The target was a polymerase nucleotidyl transferase domain-containing protein from the Terrabacteria group, possibly a single domain of it.

Target sequence: MDPIVGDRLEEVAALCRAANIRRLDLFGSAALGTVDPETSDLDYVVDLGEYEPGVAMRYLRFAEALGTLFGRAVDLGTVPSIKDPTFKAEVDRTSRRIFGEQ

Starting antibody Fv, numbered sequentially along each chain: VH: EVQLVESGGGLVRPGRSLRLSCTVSGFTSRTYVISWVRQAPGKGLEWISFISKRKYNVTKEYAASVKGRFTISRDDSKNIAYLQMNSLKTEDTAVYYCTRFMFIPTPDHVKAAMDVWGQGTTVTVSS VL: DIQMTQSPSSLSASVGDRVTITCRTSQDISYDLAWYQQKPGKAPKLLIFDASNLHTGVPSRFSGSGSGTVFTLTISSLQPEDFAAYYCQQYERSPFTFGQGTRLEIK

Predicted structure:
């Protein structure tokens, strides 16, 4: 795991608890430790838990909070949104749980 | 400066379709949400839909009054949002506004606002 | 859906008056409430967001307060340009419902 994320795991956990996140996984270059400090986006998959009427705003606000924490673009998928086989394969190959139970 | 311009309104008969466009200009961020809000003649404001399109996730929501008949979409390469309105009813007669829903992160909270509005486009559904 | 009830529905007032408009919600929406002004034939204009934050360029005579289920918009000294319709809106959860509006007219 790249230090850019690894050094902030407690802050990430605080955001997850505030947004009532069930699980958060890191994938791609940050999970592999190969982040380009200048250009790489941070890639996540979030499990929002129960999809209640407020879930859309919960997702959107959480994505903004993560981006602000890291001062760079974050790309946040959801478990249901993973449909593209190439994308799913990358998530499956590189993903690392950073918040919540296995 | 961010500007939103609606187009595609007009006079149509019940049961027909229209597609509204919302052209976004002067914009520098990809994290905004486009909403449609309508106002029937002499009536109040009614939120009808929003779309957020992010790299790995597209979020769409609809008011019950239009769900199943209206479809929101967004083409970020052209900076246009669309509202496809099918099976139009006389009750859909309104001025349709597009608006930007913007998030404002702070240390304590992520604030939100519909801060930019277009001038509206008029849809009249009449026999 | 969250119901939004404004009071009063209409109001007559004089220039210089202090005006208060109330918005009540059927469920707790925390601070996720905005106030808009709309003049005839024009698009709505954001005044207040997150219950109490004054939007850029809005005169300081406008203020908002409240949380949970009761919110107020106050105009401390009414000016001629303030005669308009006013709407509250919640955005805690979809659908992002508006209040029915308050029409503010010159006395």
């Amino acid at each position: 795991m790249d230090p850019i994320v690894g050094d902030r795991l407690e802050e990430v956990a605080a955001l997850c608890r505030a947004a009532n996140i069930r699980r958060l996984d890191l994938f791609g270059s940050a999970a592999l430790g190969t982040v380009d400090p200048e250009t790489s986006d941070l890639d996540y998959v979030v499990d929002l838990g129960e999809y209640e009427p407020g879930v859309a705003m919960r997702y959107l606000r959480f994505a903004e909070a993560l981006g602000t924490l890291f001062g760079r673009a974050v790309d946040l998928g959801t478990v249901p949104s993973i449909k593209d086989p190439t994308f799913k394969a990358e998530v499956d190959r590189t993903s690392r749980r950073i918040f919540g139970e296995q | 400066e961010v500007q939103l311009v609606e187009s595609g309104g007009g006079l149509v008969r019940p049961g027909r379709s229209l597609r509204l466009s919302c052209t976004v200009s002067g914009f520098t961020s990809r994290t905004y949400v486009i909403s449609w809000v309508r106002q029937a003649p002499g009536k109040g404001l009614e939120w009808i839909s929003f779309i957020s399109k992010r790299k790995y996730n597209v979020t769409k929501e609809y008011a019950a009054s239009v769900k199943g008949r209206f479809t929101i979409s967004r083409d970020d390469s052209k900076n246009i949002a669309y509202l496809q309105m099918n099976s139009l009813k006389t009750e859909d007669t309104a001025v349709y506004y597009c608006t930007r829903f913007m998030f404002i992160p702070t240390p304590d909270h992520v604030k939100a606002a519909m801060d930019v509005w277009g001038q509206g486009t008029t849809v009249t559904v009449s026999s | 859906d969250i119901q939004m009830t404004q009071s009063p529905s209409s109001l007559s007032a004089s220039v210089g008056d202090r005006v208060t408009i109330t918005c009540r919600t059927s469920q707790d929406i925390s601070y996720d409430l905005a106030w808009y002004q709309q003049k005839p034939g024009k698009a709505p204009k954001l005044l207040i967001f997150d219950a109490s934050n004054l939007h850029t360029g809005v005169p300081s005579r406008f203020s908002g307060s409240g949380s949970g289920t009761v919110f107020t918009l106050t105009i401390s000294s009414l000016q001629p340009e303030d005669f308009a319709a006013y709407y509250c809106q919640q955005y805690e959860r979809s659908p992002f419902t508006f209040g029915q509006g308050t029409r503010l007219e010159i006395k």

All structures and binding effects were computational predictions, not experimental measurements.

## Design 1

Heavy-chain F50L/R54V with light-chain D32S ranked worse than the starting template. In CDR-H2, L50 lost the phenylalanine's contact with target L60, while V54 stayed against target Y59 but could not form the arginine's salt bridge to E64. In CDR-L1, a salt bridge to target R61 became a hydrogen bond. The pose shifted, and heavy-chain Y56 lost target F27 and D43. Weaker charge pairing may have contributed, but the mutations were not separated.

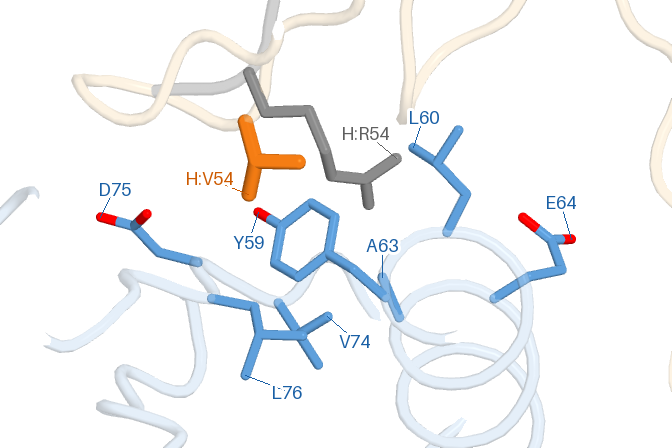
Heavy-chain R54V near target Y59, L60 and E64, with the old side chain in gray, the new one in orange and target residues in blue. These views use one predicted model apiece and draw its polar contacts as dashes; the text follows the consensus of the predictions, so the two can differ.

## Design 2

Heavy-chain R30I/Y56W/A112W was strongly disfavored by the calculation. No reliable complex was obtained. In the template, R30 of CDR-H1 paired with target D75, and Y56 lay against target F27, D43, D75 and F87, hydrogen-bonding to D43. The mutations removed that charge and the tyrosine hydroxyl, and added bulk at A112 of CDR-H3, which had only grazed target M57 and R61. Any of these could have been responsible.

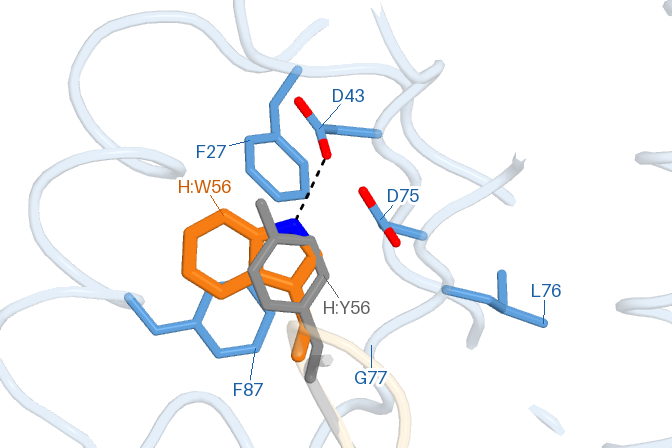
Heavy-chain Y56W with target F27, D43, D75 and F87.

## Design 3

Predicted affinity decreased with heavy-chain R54A. Alanine hardly reached target Y59 and offered no charge to E64. The pose moved, and heavy-chain S52 lost target L60. This single mutation suggested that arginine suited the target helix through both its long aliphatic stem and its positive tip.

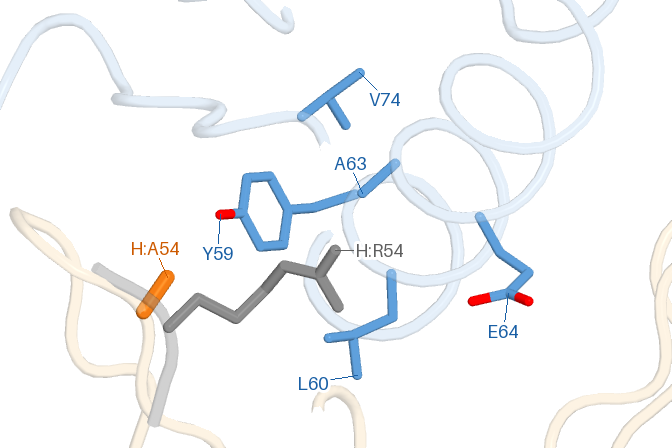
Heavy-chain R54A beside target Y59, L60 and E64.

## Design 4

Heavy-chain F103K was predicted to be highly deleterious. The template's CDR-H3 phenylalanine rested against target M57, L60, R61 and E64, whereas the lysine variant could not be placed with confidence. A flexible, charged side chain was probably a poor substitute for a ring covering this largely nonpolar helical patch, even with E64 nearby.

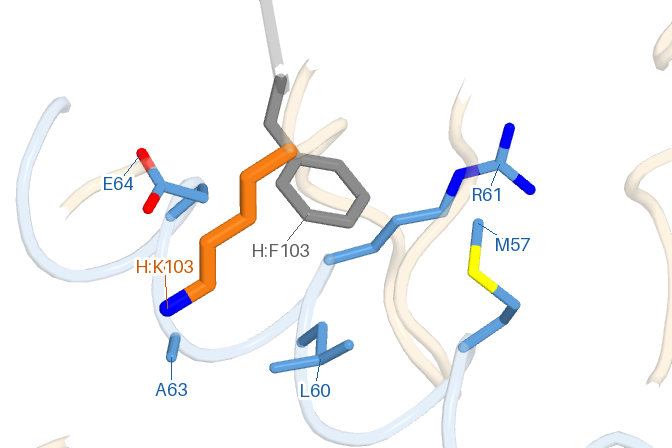
Heavy-chain F103K laid onto the template's pose, with target M57, L60, R61 and E64.

## Design 5

Heavy-chain T31F/F50E/Y56V ranked far worse. The mutations removed the hydrogen bond from T31 to target E64, put an acid where F50 had met target L60, and replaced the widely contacting Y56 ring with a short branched group. Each change was plausibly unfavorable, but the model was too uncertain to show new contacts.

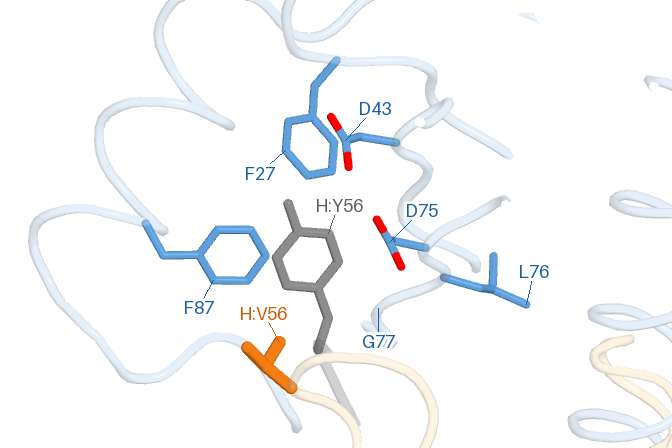
Heavy-chain Y56V superposed on the template's pose, near target F27, D43, D75 and F87.

## Design 6

The combination of heavy-chain Y56E/F103Y and light-chain F96H was predicted to bind much worse. No dependable pose emerged. Glutamate at position 56 would have faced the like charges of target D43 and D75. The other mutations added polarity to rings in CDR-H3 and CDR-L3 that had both contacted the hydrophobic target M57, although their individual effects remained unknown.

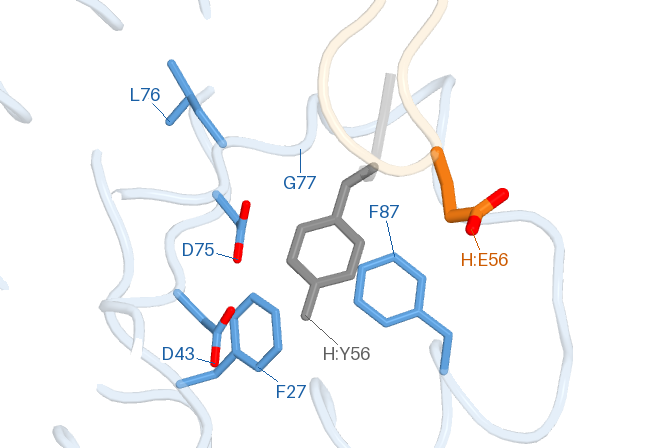
Heavy-chain Y56E placed in the template's pose, with target F27, D43, D75 and F87.

## Design 7

The calculation strongly disfavored heavy-chain F50Y/Y56E/P105T. The binding mode was again unresolved. Besides introducing the same acid at position 56, this design added a hydroxyl to the ring beside target L60 and replaced the CDR-H3 proline that had touched target T68. Sharing Y56E with design 6 made that mutation a likely contributor without isolating it.

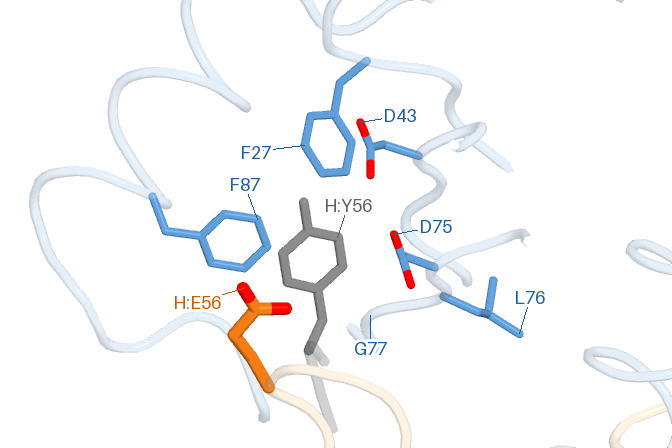
Heavy-chain Y56E overlaid on the template's pose, among target F27, D43, D75 and F87.

## Design 8

Heavy-chain H109T was predicted to be neutral. The CDR-H3 histidine had only brushed target R61, and threonine made no persistent contact, consistent with a peripheral position. The contact of heavy-chain F50 with target L60 and the hydrogen bond from heavy-chain N57 to target T78 also disappeared, at no evident cost. The template was retained.

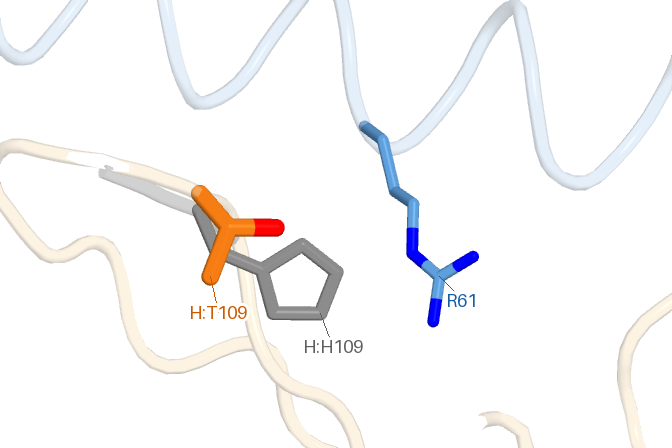
Heavy-chain H109T near target R61.

## Design 9

Heavy-chain S52I/R54V/K55N ranked worse. I52 kept the contact with target L60, V54 touched target Y59 and A63 without the E64 salt bridge, and N55 added a hydrogen bond to target D41 while remaining against D75. Elsewhere, heavy-chain R30 paired with target E64, and N57 gained hydrogen bonds to target S81 and the L76 backbone. These gains apparently did not offset the losses, which included heavy-chain F50 against target L60 and Y56 against target F27 and D43.

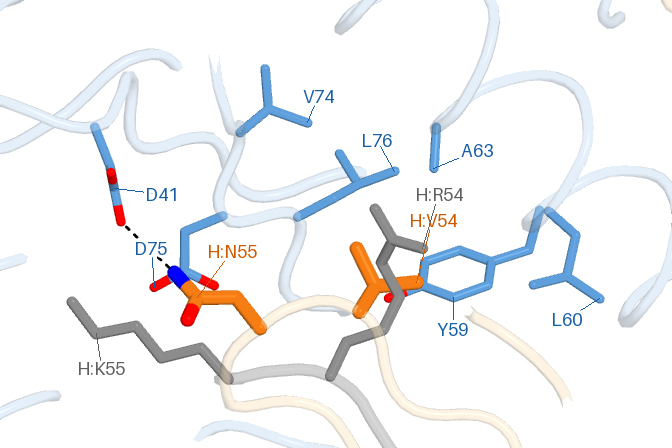
Heavy-chain R54V/K55N with target D41, Y59, A63 and D75.

## Design 10

Predicted affinity increased with heavy-chain N57V. The CDR-H2 asparagine had contacted target Y59 and hydrogen-bonded to T78. Valine kept Y59 and reached G77 on a target strand, although the T78 bond was lost, as was a backbone hydrogen bond between heavy-chain Y56 and target S81. A compact nonpolar group seemed to fit between the aromatic ring and the glycine better than an amide, which is costly to desolvate. This design became the template.

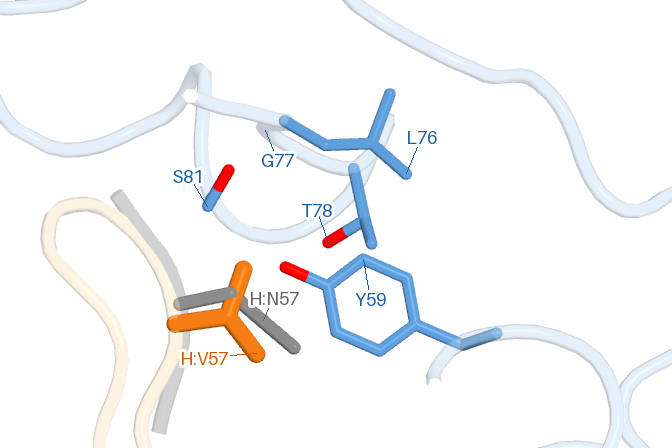
Heavy-chain N57V with target Y59, G77, T78 and S81.

## Design 11

Heavy-chain R54L with light-chain D32W/E92F ranked far worse than the new template. L54 and W32 still touched target Y59 and R61, respectively, but the salt bridges to E64 and R61 were gone. F92 in CDR-L3 remained marginal, near target G54. Heavy-chain V110 also lost its packing and backbone hydrogen bond with target R61. New contacts from heavy-chain F50 and T59 to target A56 seemed a poor exchange for these polar interactions.

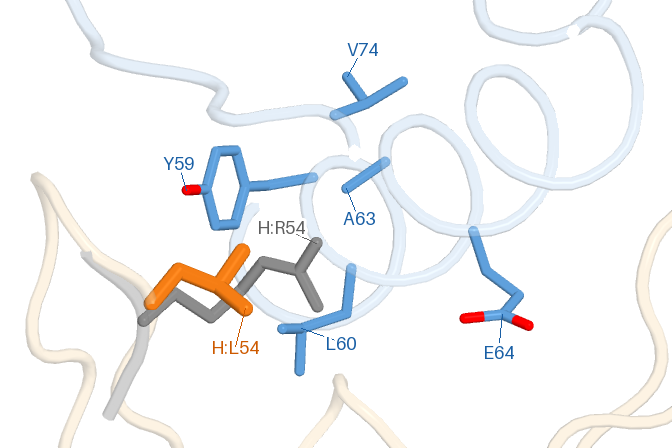
Heavy-chain R54L next to target Y59, L60 and E64.

## Design 12

Heavy-chain F103Q was predicted to bind much worse. Glutamine retained no stable contact with the target, and the antibody adopted a different pose. Because an uncharged polar residue was also poorly tolerated, the result with lysine probably reflected more than charge. The phenyl ring against target M57 and L60 appeared to anchor the complex.

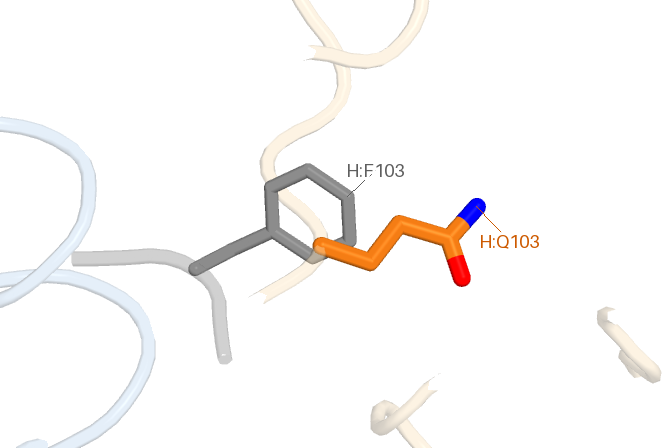
Heavy-chain F103Q with the template laid onto the new pose, where no target residue was close enough to draw.

## Design 13

Heavy-chain R54M/P105Q/A112W was predicted to be strongly deleterious. M54 contacted target Y59 and L60 but lacked the E64 salt bridge, and Q105 scarcely touched target T68. W112 reached target M57 and L60, while heavy-chain F103 lost those same residues and S52 lost L60. The tryptophan may therefore have displaced the phenylalanine from its patch, although the other mutations could also have contributed.

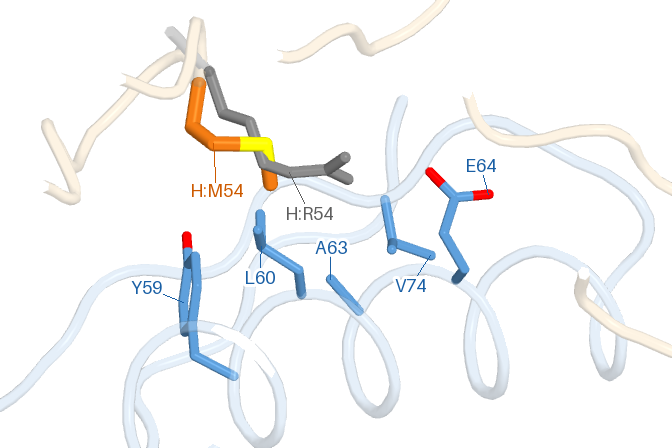
Heavy-chain R54M alongside target Y59, L60 and E64.

## Design 14

Heavy-chain P105V with light-chain D50P/R93H left predicted affinity essentially unchanged. V105 extended the proline's contact with target T68 to E64 and A65. In CDR-L2, position 50 lost a faint contact with target R61, and in CDR-L3, H93 touched target G54 as well as P53. A backbone hydrogen bond with R61 appeared at light-chain Y91 as that at heavy-chain V110 vanished, and V110 also left target A65. Gains and losses may have canceled, and the template was kept.

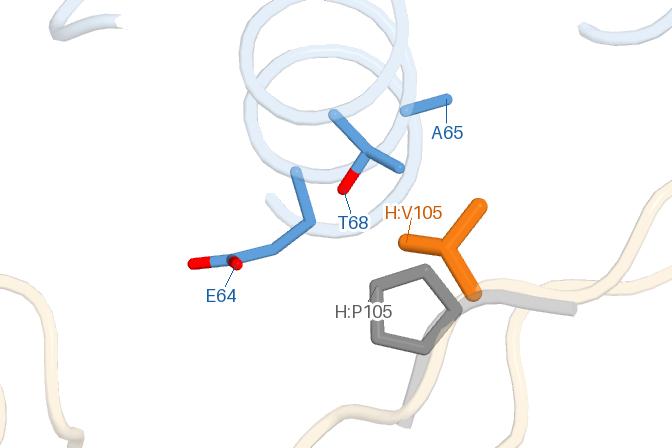
Heavy-chain P105V against target E64, A65 and T68.

## Design 15

Light-chain F96S was disfavored by the calculation. The small polar serine lost the phenylalanine's contact with target M57, and light-chain R93 left target P53. A new contact between heavy-chain T59 and target A56 evidently did not compensate. Methionine sits well against aromatic rings, which likely explained the preference for phenylalanine.

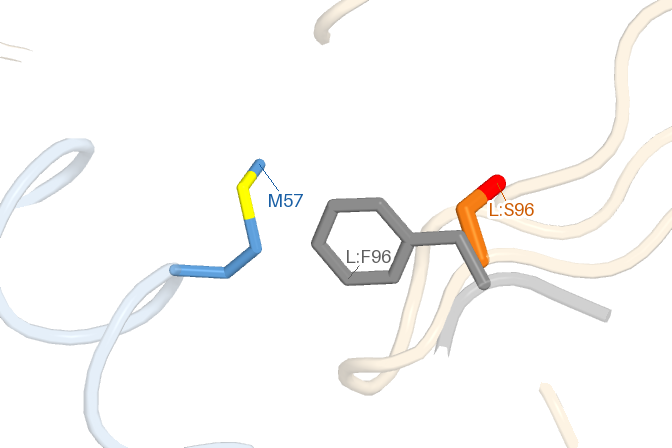
Light-chain F96S near target M57.

## Design 16

Predicted affinity decreased sharply with heavy-chain F103D. No credible pose was found. Aspartate would have left target M57 and L60 uncovered and placed a negative charge near E64, with little apparent help from R61. Basic, neutral polar and acidic replacements had now all fared badly, pointing to loss of the hydrophobic ring as the common cause.

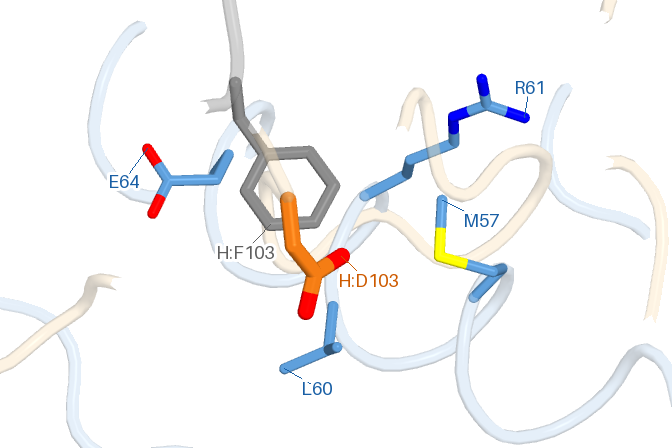
Heavy-chain F103D laid onto the template's pose, with target M57, L60, R61 and E64.

## Design 17

Heavy-chain Y56D ranked worse. In this template, tyrosine contacted target F27, D43, D75, L76, G77 and F87 and hydrogen-bonded to D43, whereas aspartate only skimmed target S81. Heavy-chain R54 also lost its salt bridge to target E64 while gaining contact with A63. The site appeared to suit a long aromatic side chain bearing a hydrogen-bond donor, and a short acid supplied neither feature.

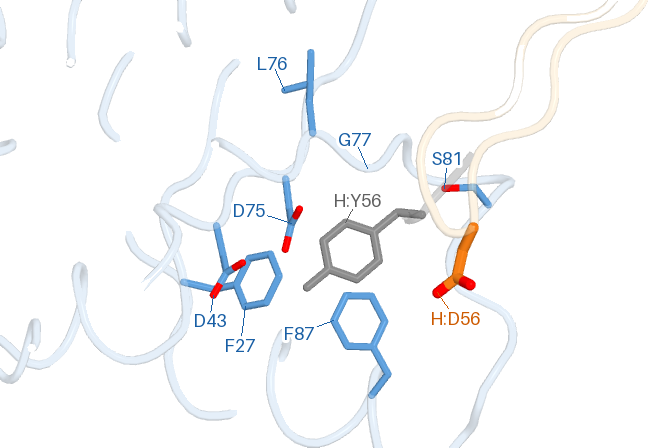
Heavy-chain Y56D with target F27, D43, D75, S81 and F87.

## Design 18

Heavy-chain F101I with light-chain Y91D/R93E was predicted to bind better. In CDR-L3, Y91 had made only slight contact with target M57 and R61, whereas D91 formed a salt bridge and a backbone hydrogen bond with R61. E93 kept the contact with target P53. In CDR-H3, I101 lost target M57, which heavy-chain F50 now reached. Heavy-chain R54 gained target A63 and P105 gained E64, while V110 lost A65. The added charge pair was a plausible source of the improvement, though no mutation was tested alone. All were carried forward.

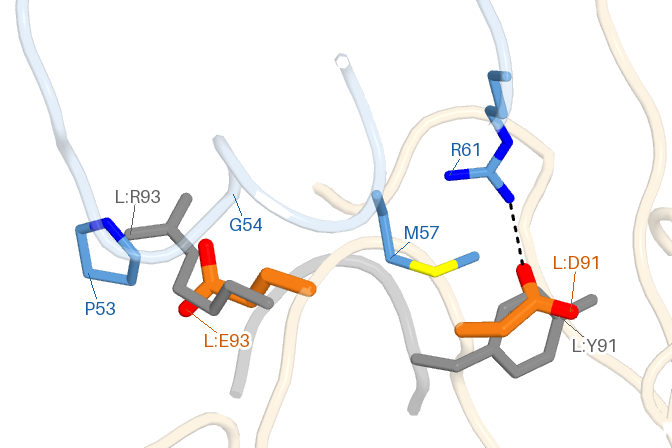
Light-chain Y91D/R93E with target P53, G54, M57 and R61.

## Final design and target preferences

Design 18 was the best overall. It ranked better than the starting antibody, had a confidently predicted interface, and carried heavy-chain N57V/F101I and light-chain Y91D/R93E.

Final sequence: VH: EVQLVESGGGLVRPGRSLRLSCTVSGFTSRTYVISWVRQAPGKGLEWISFISKRKYVVTKEYAASVKGRFTISRDDSKNIAYLQMNSLKTEDTAVYYCTRIMFIPTPDHVKAAMDVWGQGTTVTVSS VL: DIQMTQSPSSLSASVGDRVTITCRTSQDISYDLAWYQQKPGKAPKLLIFDASNLHTGVPSRFSGSGSGTVFTLTISSLQPEDFAAYYCQQDEESPFTFGQGTRLEIK

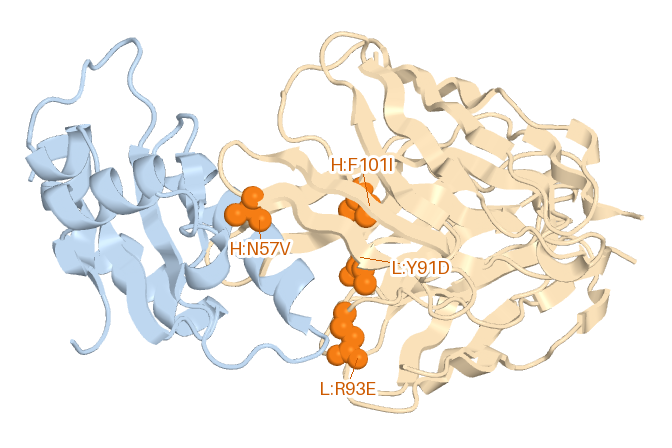
The final complex, with the target in pale blue, the binder in pale orange and side chains differing from the start as orange spheres.

The predictions favored hydrophobic cover for the target helix at M57 and L60. Phenylalanine at heavy-chain 103 mattered most, supported by light-chain F96, with heavy-chain F50 on the same patch. At the neighboring target strands, they favored tyrosine at heavy-chain 56, reaching F27 and F87 and hydrogen-bonding to D43, and a small nonpolar residue at heavy-chain 57, against Y59 and G77.

Around these contacts, the favored design matched the target's charges. Heavy-chain R54 paired with target E64, heavy-chain K55 with target D75, and light-chain D32 and D91 with target R61. The support was most direct for R54, since every design that replaced it ranked worse, including the single alanine mutant.

The predictions argued against polar or charged residues at heavy-chain 103, acids at heavy-chain 56, a small polar residue at light-chain 96, and trading salt bridges for nonpolar contacts. Bulk at heavy-chain 112, where it could crowd F103, was also suspect, although it was tested only in combination.